# A nanobody against a proline-capped helix of EthD

A proline at the start of a helix offers a binder a rigid, nonpolar ring to close around. Such a residue marked the site in this study, on EthD, an ethyl tert-butyl ether degradation protein from Actinomycetes. All structures and binding effects described here were computed, not measured.

Target sequence: MTNTLLALYNQPKDPAAFDRHYEETHSELGLAFPGLQSFSGTHPDLGADGSPAPYYFVAILTFDDEDALSAALASPAGEAAVADLANFAGAGVTLLHGPTTVYK

Starting nanobody: DVQLVESGGGLVQAGGSLRLSCAASGFTFSDNNMYWGRQAPGKGREWVSGISPGSDETAYASSVKGRFTISRDNAKNTLYLQMNNLKPEDTALYYCVKIDVNIGGRGVDTSNIAYWGQGTQVTVSS

The predicted pose of the binder on its target:
Amino acid sequence: MTNTLLALYNQPKDPAAFDRHYEETHSELGLAFPGLQSFSGTHPDLGADGSPAPYYFVAILTFDDEDALSAALASPAGEAAVADLANFAGAGVTLLHGPTTVYK
Amino acid sequence: DVQLVESGGGLVQAGGSLRLSCAASGFTFSDNNMYWGRQAPGKGREWVSGISPGSDETAYASSVKGRFTISRDNAKNTLYLQMNNLKPEDTALYYCVKIDVNIGGRGVDTSNIAYWGQGTQVTVSS
Repeated sequence: MTNTLLALYNQPKDPAAFDRHYEETHSELGLAFPGLQSFSGTHPDLGADGSPAPYYFVAILTFDDEDALSAALASPAGEAAVADLANFAGAGVTLLHGPTTVYK
Repeated sequence: DVQLVESGGGLVQAGGSLRLSCAASGFTFSDNNMYWGRQAPGKGREWVSGISPGSDETAYASSVKGRFTISRDNAKNTLYLQMNNLKPEDTALYYCVKIDVNIGGRGVDTSNIAYWGQGTQVTVSS
């Protein structure tokens, strides 16, 4: 069953520096994950009242199954990606993963 | 104590080749992913390549893919980087890197998770 890795990034002190590092360095590490099926991210819109979203950026990575996701995280690219979080995600990040049901 | 000692840097013309070495000690080398990183003058540190303990998984930054080859000799506790078709933009201080991360559970502990050697200078002239 498809497994999804979610990275939920808190609002950074310097959003421009966050975006620059993500685009120039961090996304490249994610693209190097073995078994990666898809990799996308979104900057959530403001709330209806104009308030900031709970997260600044959400990264979404998919894999064929749980074993593929686990192997990717243990791989050189996966380990390096987690280590790179200290370079730009100092405001915090939550990593979630689990099985994915496709409705469409 | 983790020790990582790089060598093999130097001055080379564009299009040339170099082979970097890293002598590792203070940990079980054959159980660990190993990495090369670099830092160009006035820039931040950049990931270059990584290799799994058995050499069955390798990964490269897109800027070096097809030109650089990472390898290791576990019997000698040595990491290598073969650099071919070098370009002026490859000019940097190159570092051997060991990473310790714990991905289990909630959150990620990122404090003190990377060990970097002293580096070896690579200079590519045009």

Numbering is sequential along each chain, without an antibody scheme. In the starting model, binder Asn33, Tyr35, Ser52 and Glu57 surrounded the proline, target Pro76, while the CDR3 loop followed the helix and reached target Leu95 on a strand. Each step edited the best nanobody so far, called the current lead.

## 1. Tyr35→Leu

The Tyr35→Leu variant was predicted to keep the starting affinity and was not adopted. In CDR1, leucine still touched target Glu79 and Ala80, but gave up tyrosine's hydrogen bonds to Glu79 and the Pro76 backbone, suggesting that these brought little net benefit.

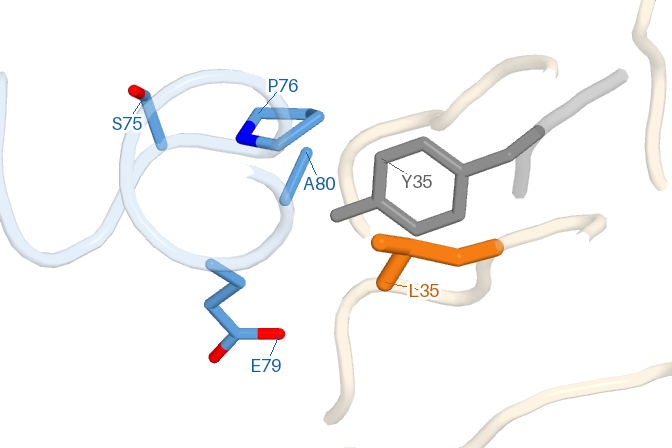
Tyr35→Leu is shown with the old side chain gray, the new one orange, and target residues including Pro76, Glu79 and Ala80 blue. Only one of the repeated predictions is pictured each time, with dashes for its possible hydrogen bonds; the text counts only contacts that most of the models share.

## 2. Tyr35→Phe

The modelled interface after Tyr35→Phe was plausibly more stable, and this variant became the current lead. Phenylalanine also gave up the hydrogen bonds but, unlike leucine, stayed against target Pro76. An aromatic ring may suit the proline best without a hydroxyl to bury.

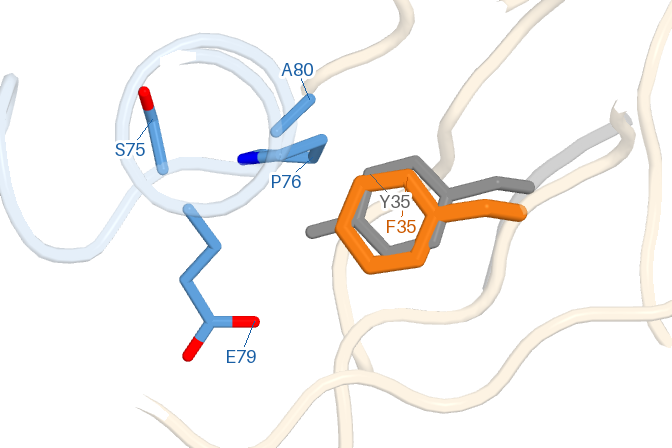
Tyr35→Phe is shown beside target Pro76, Glu79 and Ala80.

## 3. Asn33→Asp + Gly50→Gln + Ile99→Val + Gly104→Glu

Here Asn33→Asp + Gly50→Gln + Ile99→Val + Gly104→Glu sharply lowered predicted binding and was discarded. The variant could not be placed reliably. Binder Asn33 had hydrogen-bonded to target Glu79, which might repel aspartate, but with all three CDRs changed the cause remained open.

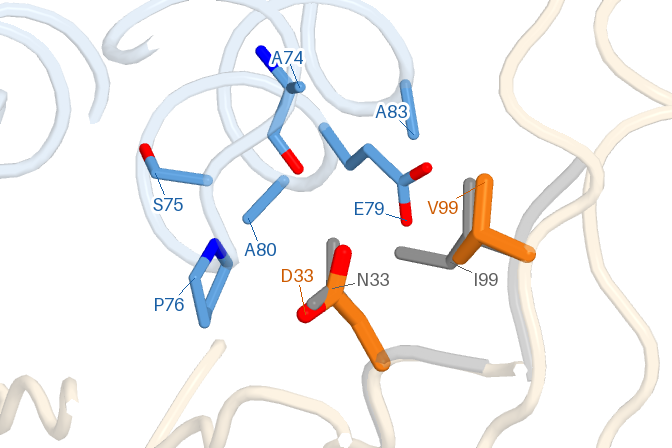
Asn33→Asp + Ile99→Val is overlaid on the earlier pose near target Ala74, Glu79 and Ala83.

## 4. Ala59→Leu

According to the prediction, the Ala59→Leu variant bound better than the current lead, which it replaced. In CDR2, alanine had only grazed target Ala32. Leucine reached target Pro76 and Ala77, probably burying more nonpolar surface at the head of the helix.

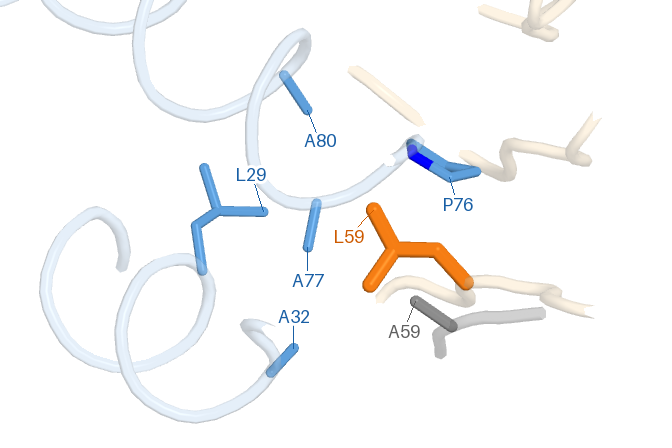
Ala59→Leu is shown with target Ala32, Pro76 and Ala77.

## 5. Glu57→Asp

Computed binding strength for the Glu57→Asp variant seemed level with the current lead, which stood. The shorter CDR2 acid kept target Pro76 but lost Pro34, a contact that was apparently dispensable.

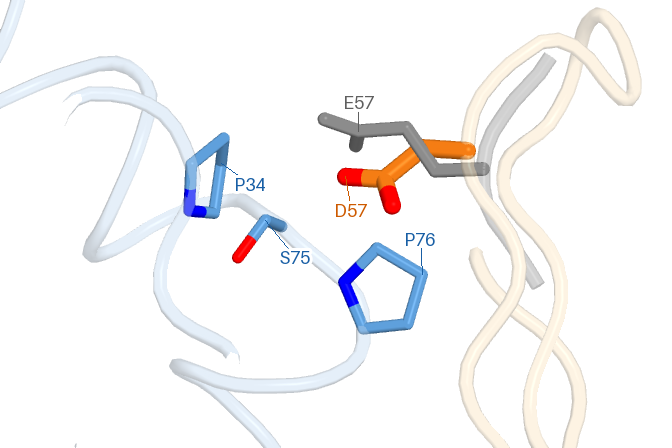
Glu57→Asp is shown near target Pro34 and Pro76.

## 6. Ile51→Met + Val101→Asn + Gly105→Val + Arg106→Thr

Relative to the current lead, Ile51→Met + Val101→Asn + Gly105→Val + Arg106→Thr did not alter the predicted association and was set aside. In CDR3, Asn101 traded valine's contact with target Val82 for a hydrogen bond to Glu79, perhaps an even exchange. The other edited positions had little or no contact before or after.

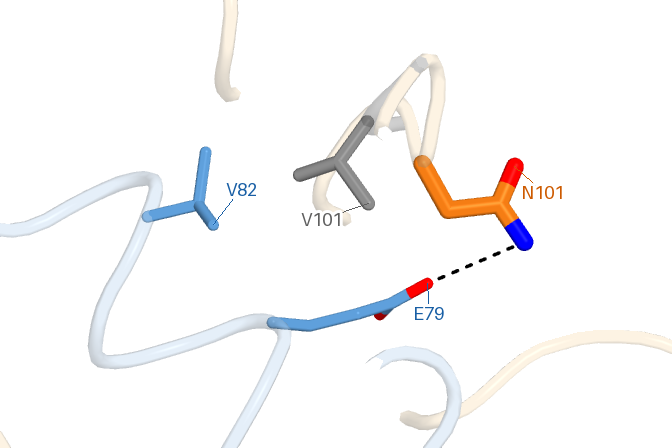
Val101→Asn is shown against target Glu79 and Val82.

## 7. Asp109→Met

The Asp109→Met variant was expected to match the current lead's affinity and was not retained. This CDR3 aspartate had only skimmed target Val93, and methionine found no lasting partner for its nonpolar side chain.

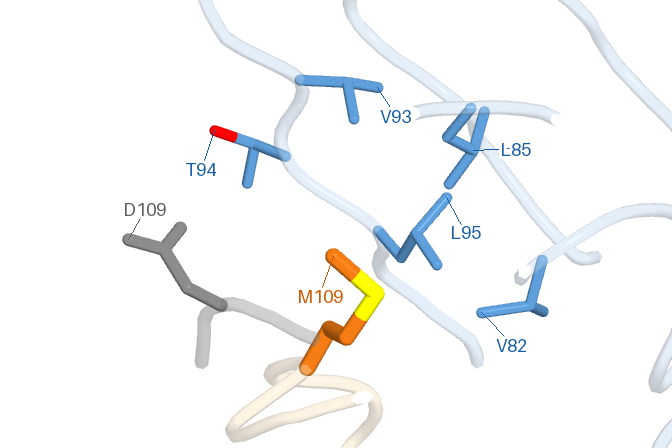
Asp109→Met is shown near target Leu85, Val93 and Leu95.

## 8. Gly50→Gln

The computed interface after Gly50→Gln was plausibly far less stable, so glycine stayed. This CDR2 residue had lain just within reach of target Pro76, and the variant yielded no trustworthy complex. There was probably no room for glutamine, which alone could have accounted for step 3.

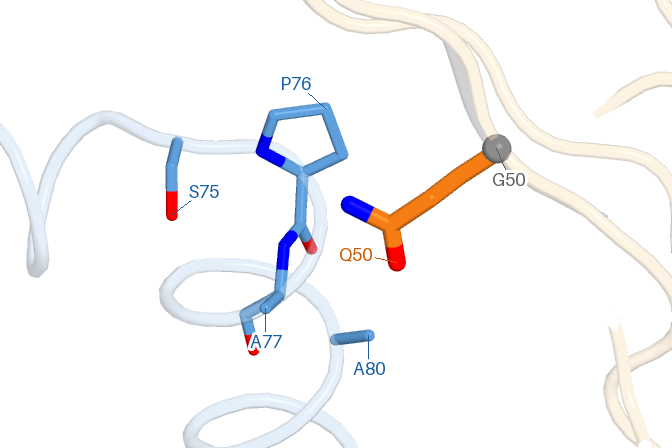
Gly50→Gln is overlaid on the earlier pose beside target Pro76, Ala77 and Ala80.

## 9. Asn33→Tyr + Ile99→Lys

Here Asn33→Tyr + Ile99→Lys greatly lowered predicted binding and was dropped. No dependable binding geometry emerged. Tyrosine may have been too bulky where asparagine had bonded to the backbone of target Ala74 and Ser75, or lysine's charge unwelcome where isoleucine had covered target Ala83.

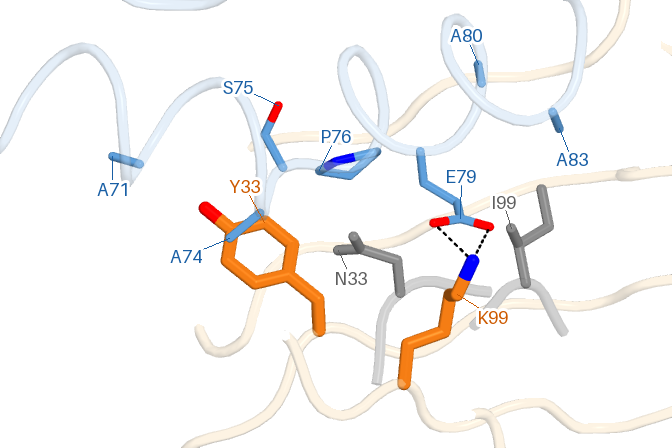
Asn33→Tyr + Ile99→Lys is shown with target Ala74, Ser75, Glu79 and Ala83.

## 10. Phe35→Trp + Ile99→Val + Arg106→Tyr + Asn112→Gln

According to the prediction, the Phe35→Trp + Ile99→Val + Arg106→Tyr + Asn112→Gln variant bound far worse, and the current lead stood. Binder Trp35 gained a hydrogen bond to target Glu79, binder Tyr106 bonded to the backbone of target Leu95, and binder Val99 still met target Ala83. Meanwhile binder position 112 lost Ala83, and Asn33 lost its bond to target Ser75. These mixed changes did not explain so large a decline.

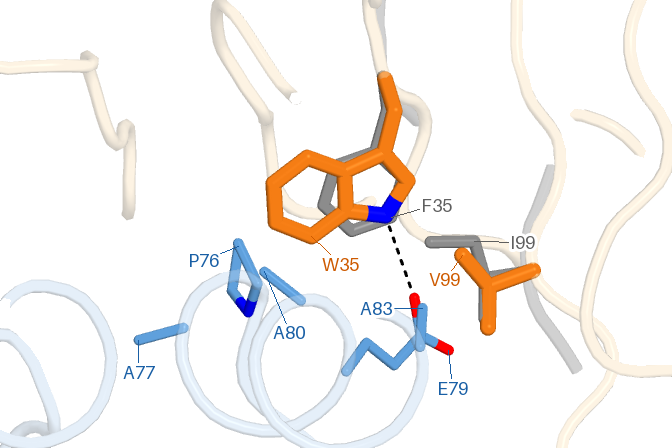
Phe35→Trp + Ile99→Val is shown along target Pro76, Glu79 and Ala83.

## 11. Glu57→Asp + Gly107→Ile

Predicted binding strength for Glu57→Asp + Gly107→Ile seemed level with the current lead, and neither edit was kept. Aspartate again let go of target Pro34, while isoleucine, like the glycine before it, merely brushed the target strand around Thr94.

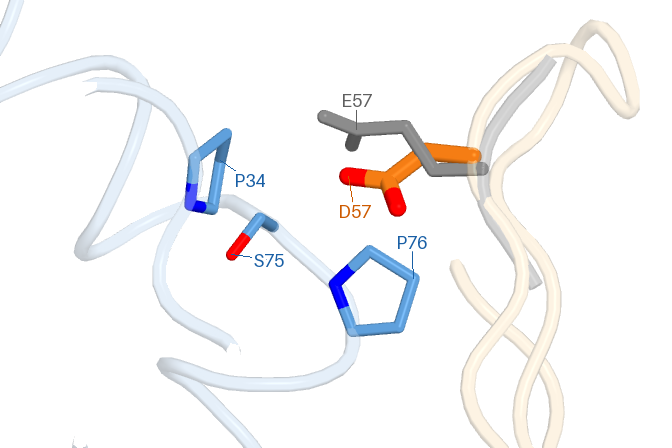
Glu57→Asp is shown beside target Pro34, Ser75 and Pro76.

## 12. Leu59→Phe + Gly104→Ser

Relative to the current lead, Leu59→Phe + Gly104→Ser strengthened the modelled association, and both edits were carried forward. Phenylalanine kept target Pro76 and Ala77 and added Leu29 and Ala80, bridging two helices. Trp47 in the binder framework also gained a hydrogen bond to target Asp84. Binder position 104 remained unengaged, so the ring was the likelier contributor, though it was not tested alone.

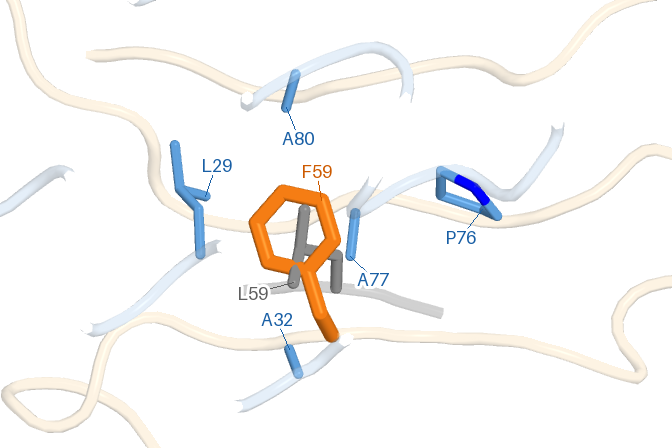
Leu59→Phe is shown among target Leu29, Pro76, Ala77 and Ala80.

## 13. Asn33→Thr

The Asn33→Thr variant was predicted to lose much affinity and was rejected. Threonine still touched target Pro76 and hydrogen-bonded to Glu79, but missed the Ala74 backbone. Asparagine's longer amide apparently served backbone and side chain together in a way the hydroxyl could not.

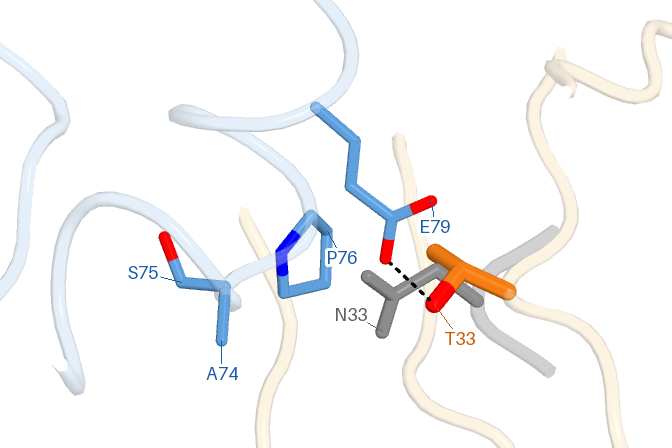
Asn33→Thr is shown with target Ala74, Pro76 and Glu79.

## 14. Glu57→Asp + Ile99→Val + Arg106→Pro + Gly107→Glu

The modelled interface after Glu57→Asp + Ile99→Val + Arg106→Pro + Gly107→Glu was plausibly more stable, making this the current lead. Binder Pro106 and Val108 formed backbone-to-backbone hydrogen bonds with target Leu95 and Val93, respectively, along a strand that arginine had scarcely reached. The new glutamate made only slight contact, while the aspartate and the new valine shed target Pro34 and Ala80, respectively. Proline may have stiffened CDR3 into a shape suited to strand pairing, but no variant isolated it.

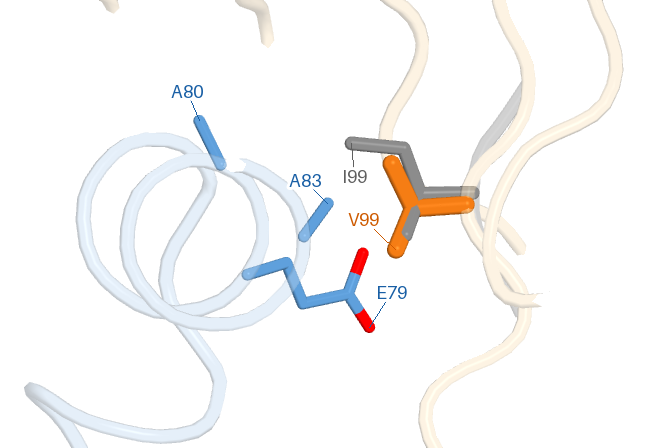
Ile99→Val is shown against target Glu79, Ala80 and Ala83.

## 15. Phe35→Tyr + Val99→Ile + Pro106→Leu + Thr110→Ile

Here Phe35→Tyr + Val99→Ile + Pro106→Leu + Thr110→Ile lowered predicted binding and was not kept. Binder Leu106 touched target Leu96 but lost the backbone bond to Leu95. Binder Ile110 lost target Leu85, whereas binder Ile99 regained target Ala80. Tyrosine recovered its hydrogen bonds, yet step 2 suggested that its return contributed to the decline.

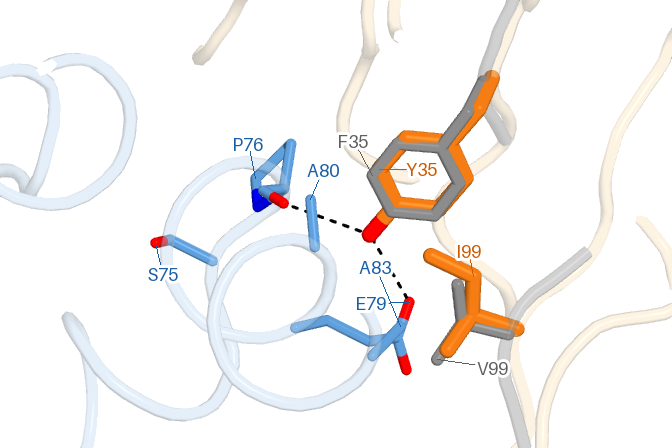
Phe35→Tyr + Val99→Ile is shown along target Pro76, Glu79, Ala80 and Ala83.

## 16. Ile51→Phe + Val108→Thr

According to the prediction, the Ile51→Phe + Val108→Thr variant bound far worse than the current lead and was discarded. Binder position 51 stayed peripheral. Threonine kept target Leu95 but lost valine's contacts with Leu85 and Val93, including the backbone bond. A hydroxyl probably suited this nonpolar patch poorly, although phenylalanine might also have disturbed CDR2.

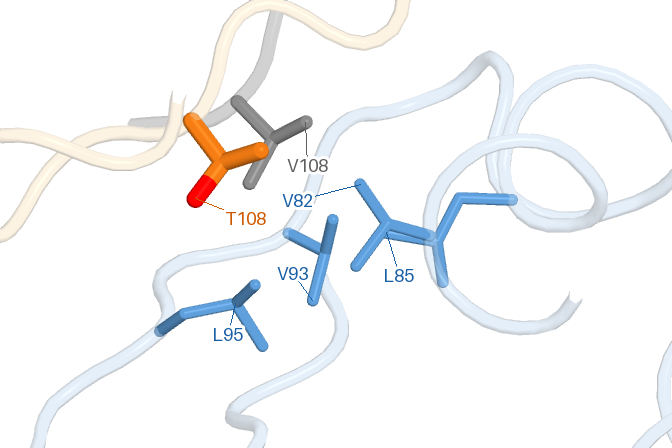
Val108→Thr is shown among target Leu85, Val93 and Leu95.

## What the target wants from a binder

The best design came from step 14 and was predicted to bind far better than the start. It carried Tyr35→Phe + Glu57→Asp + Ala59→Phe + Ile99→Val + Gly104→Ser + Arg106→Pro + Gly107→Glu.

Final nanobody: DVQLVESGGGLVQAGGSLRLSCAASGFTFSDNNMFWGRQAPGKGREWVSGISPGSDDTFYASSVKGRFTISRDNAKNTLYLQMNNLKPEDTALYYCVKVDVNISGPEVDTSNIAYWGQGTQVTVSS

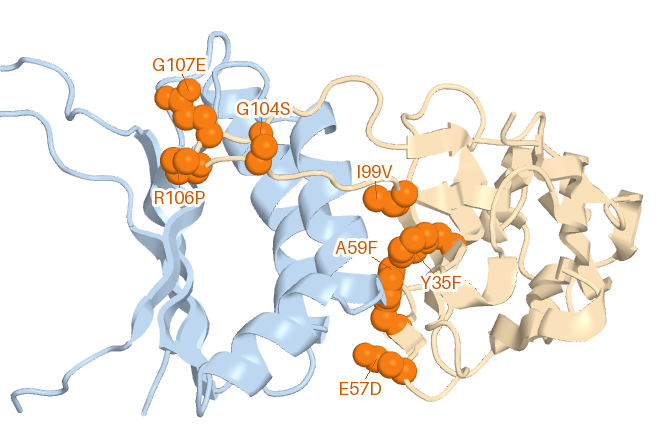
The whole final complex is shown with the target pale blue, the binder pale orange, and side chains that differ from the start as orange spheres.

Around target Pro76, the predictions favored phenylalanines at binder positions 35 and 59, glycine at 50, and an asparagine at 33 able to reach both the target backbone and Glu79. In CDR3, they favored nonpolar side chains along the target helix and a loop paired with the target strand, with proline at 106 and valine at 108. Binder positions 57, 101 and 109 tolerated the changes tried.

The predictions argued against glutamine at 50 and threonine at 33 and, less certainly because the edits came in groups, against bulk at 33, tryptophan at 35, charge at 99 and polarity at 108. Extra side-chain hydrogen bonds to target Glu79 never accompanied a predicted gain.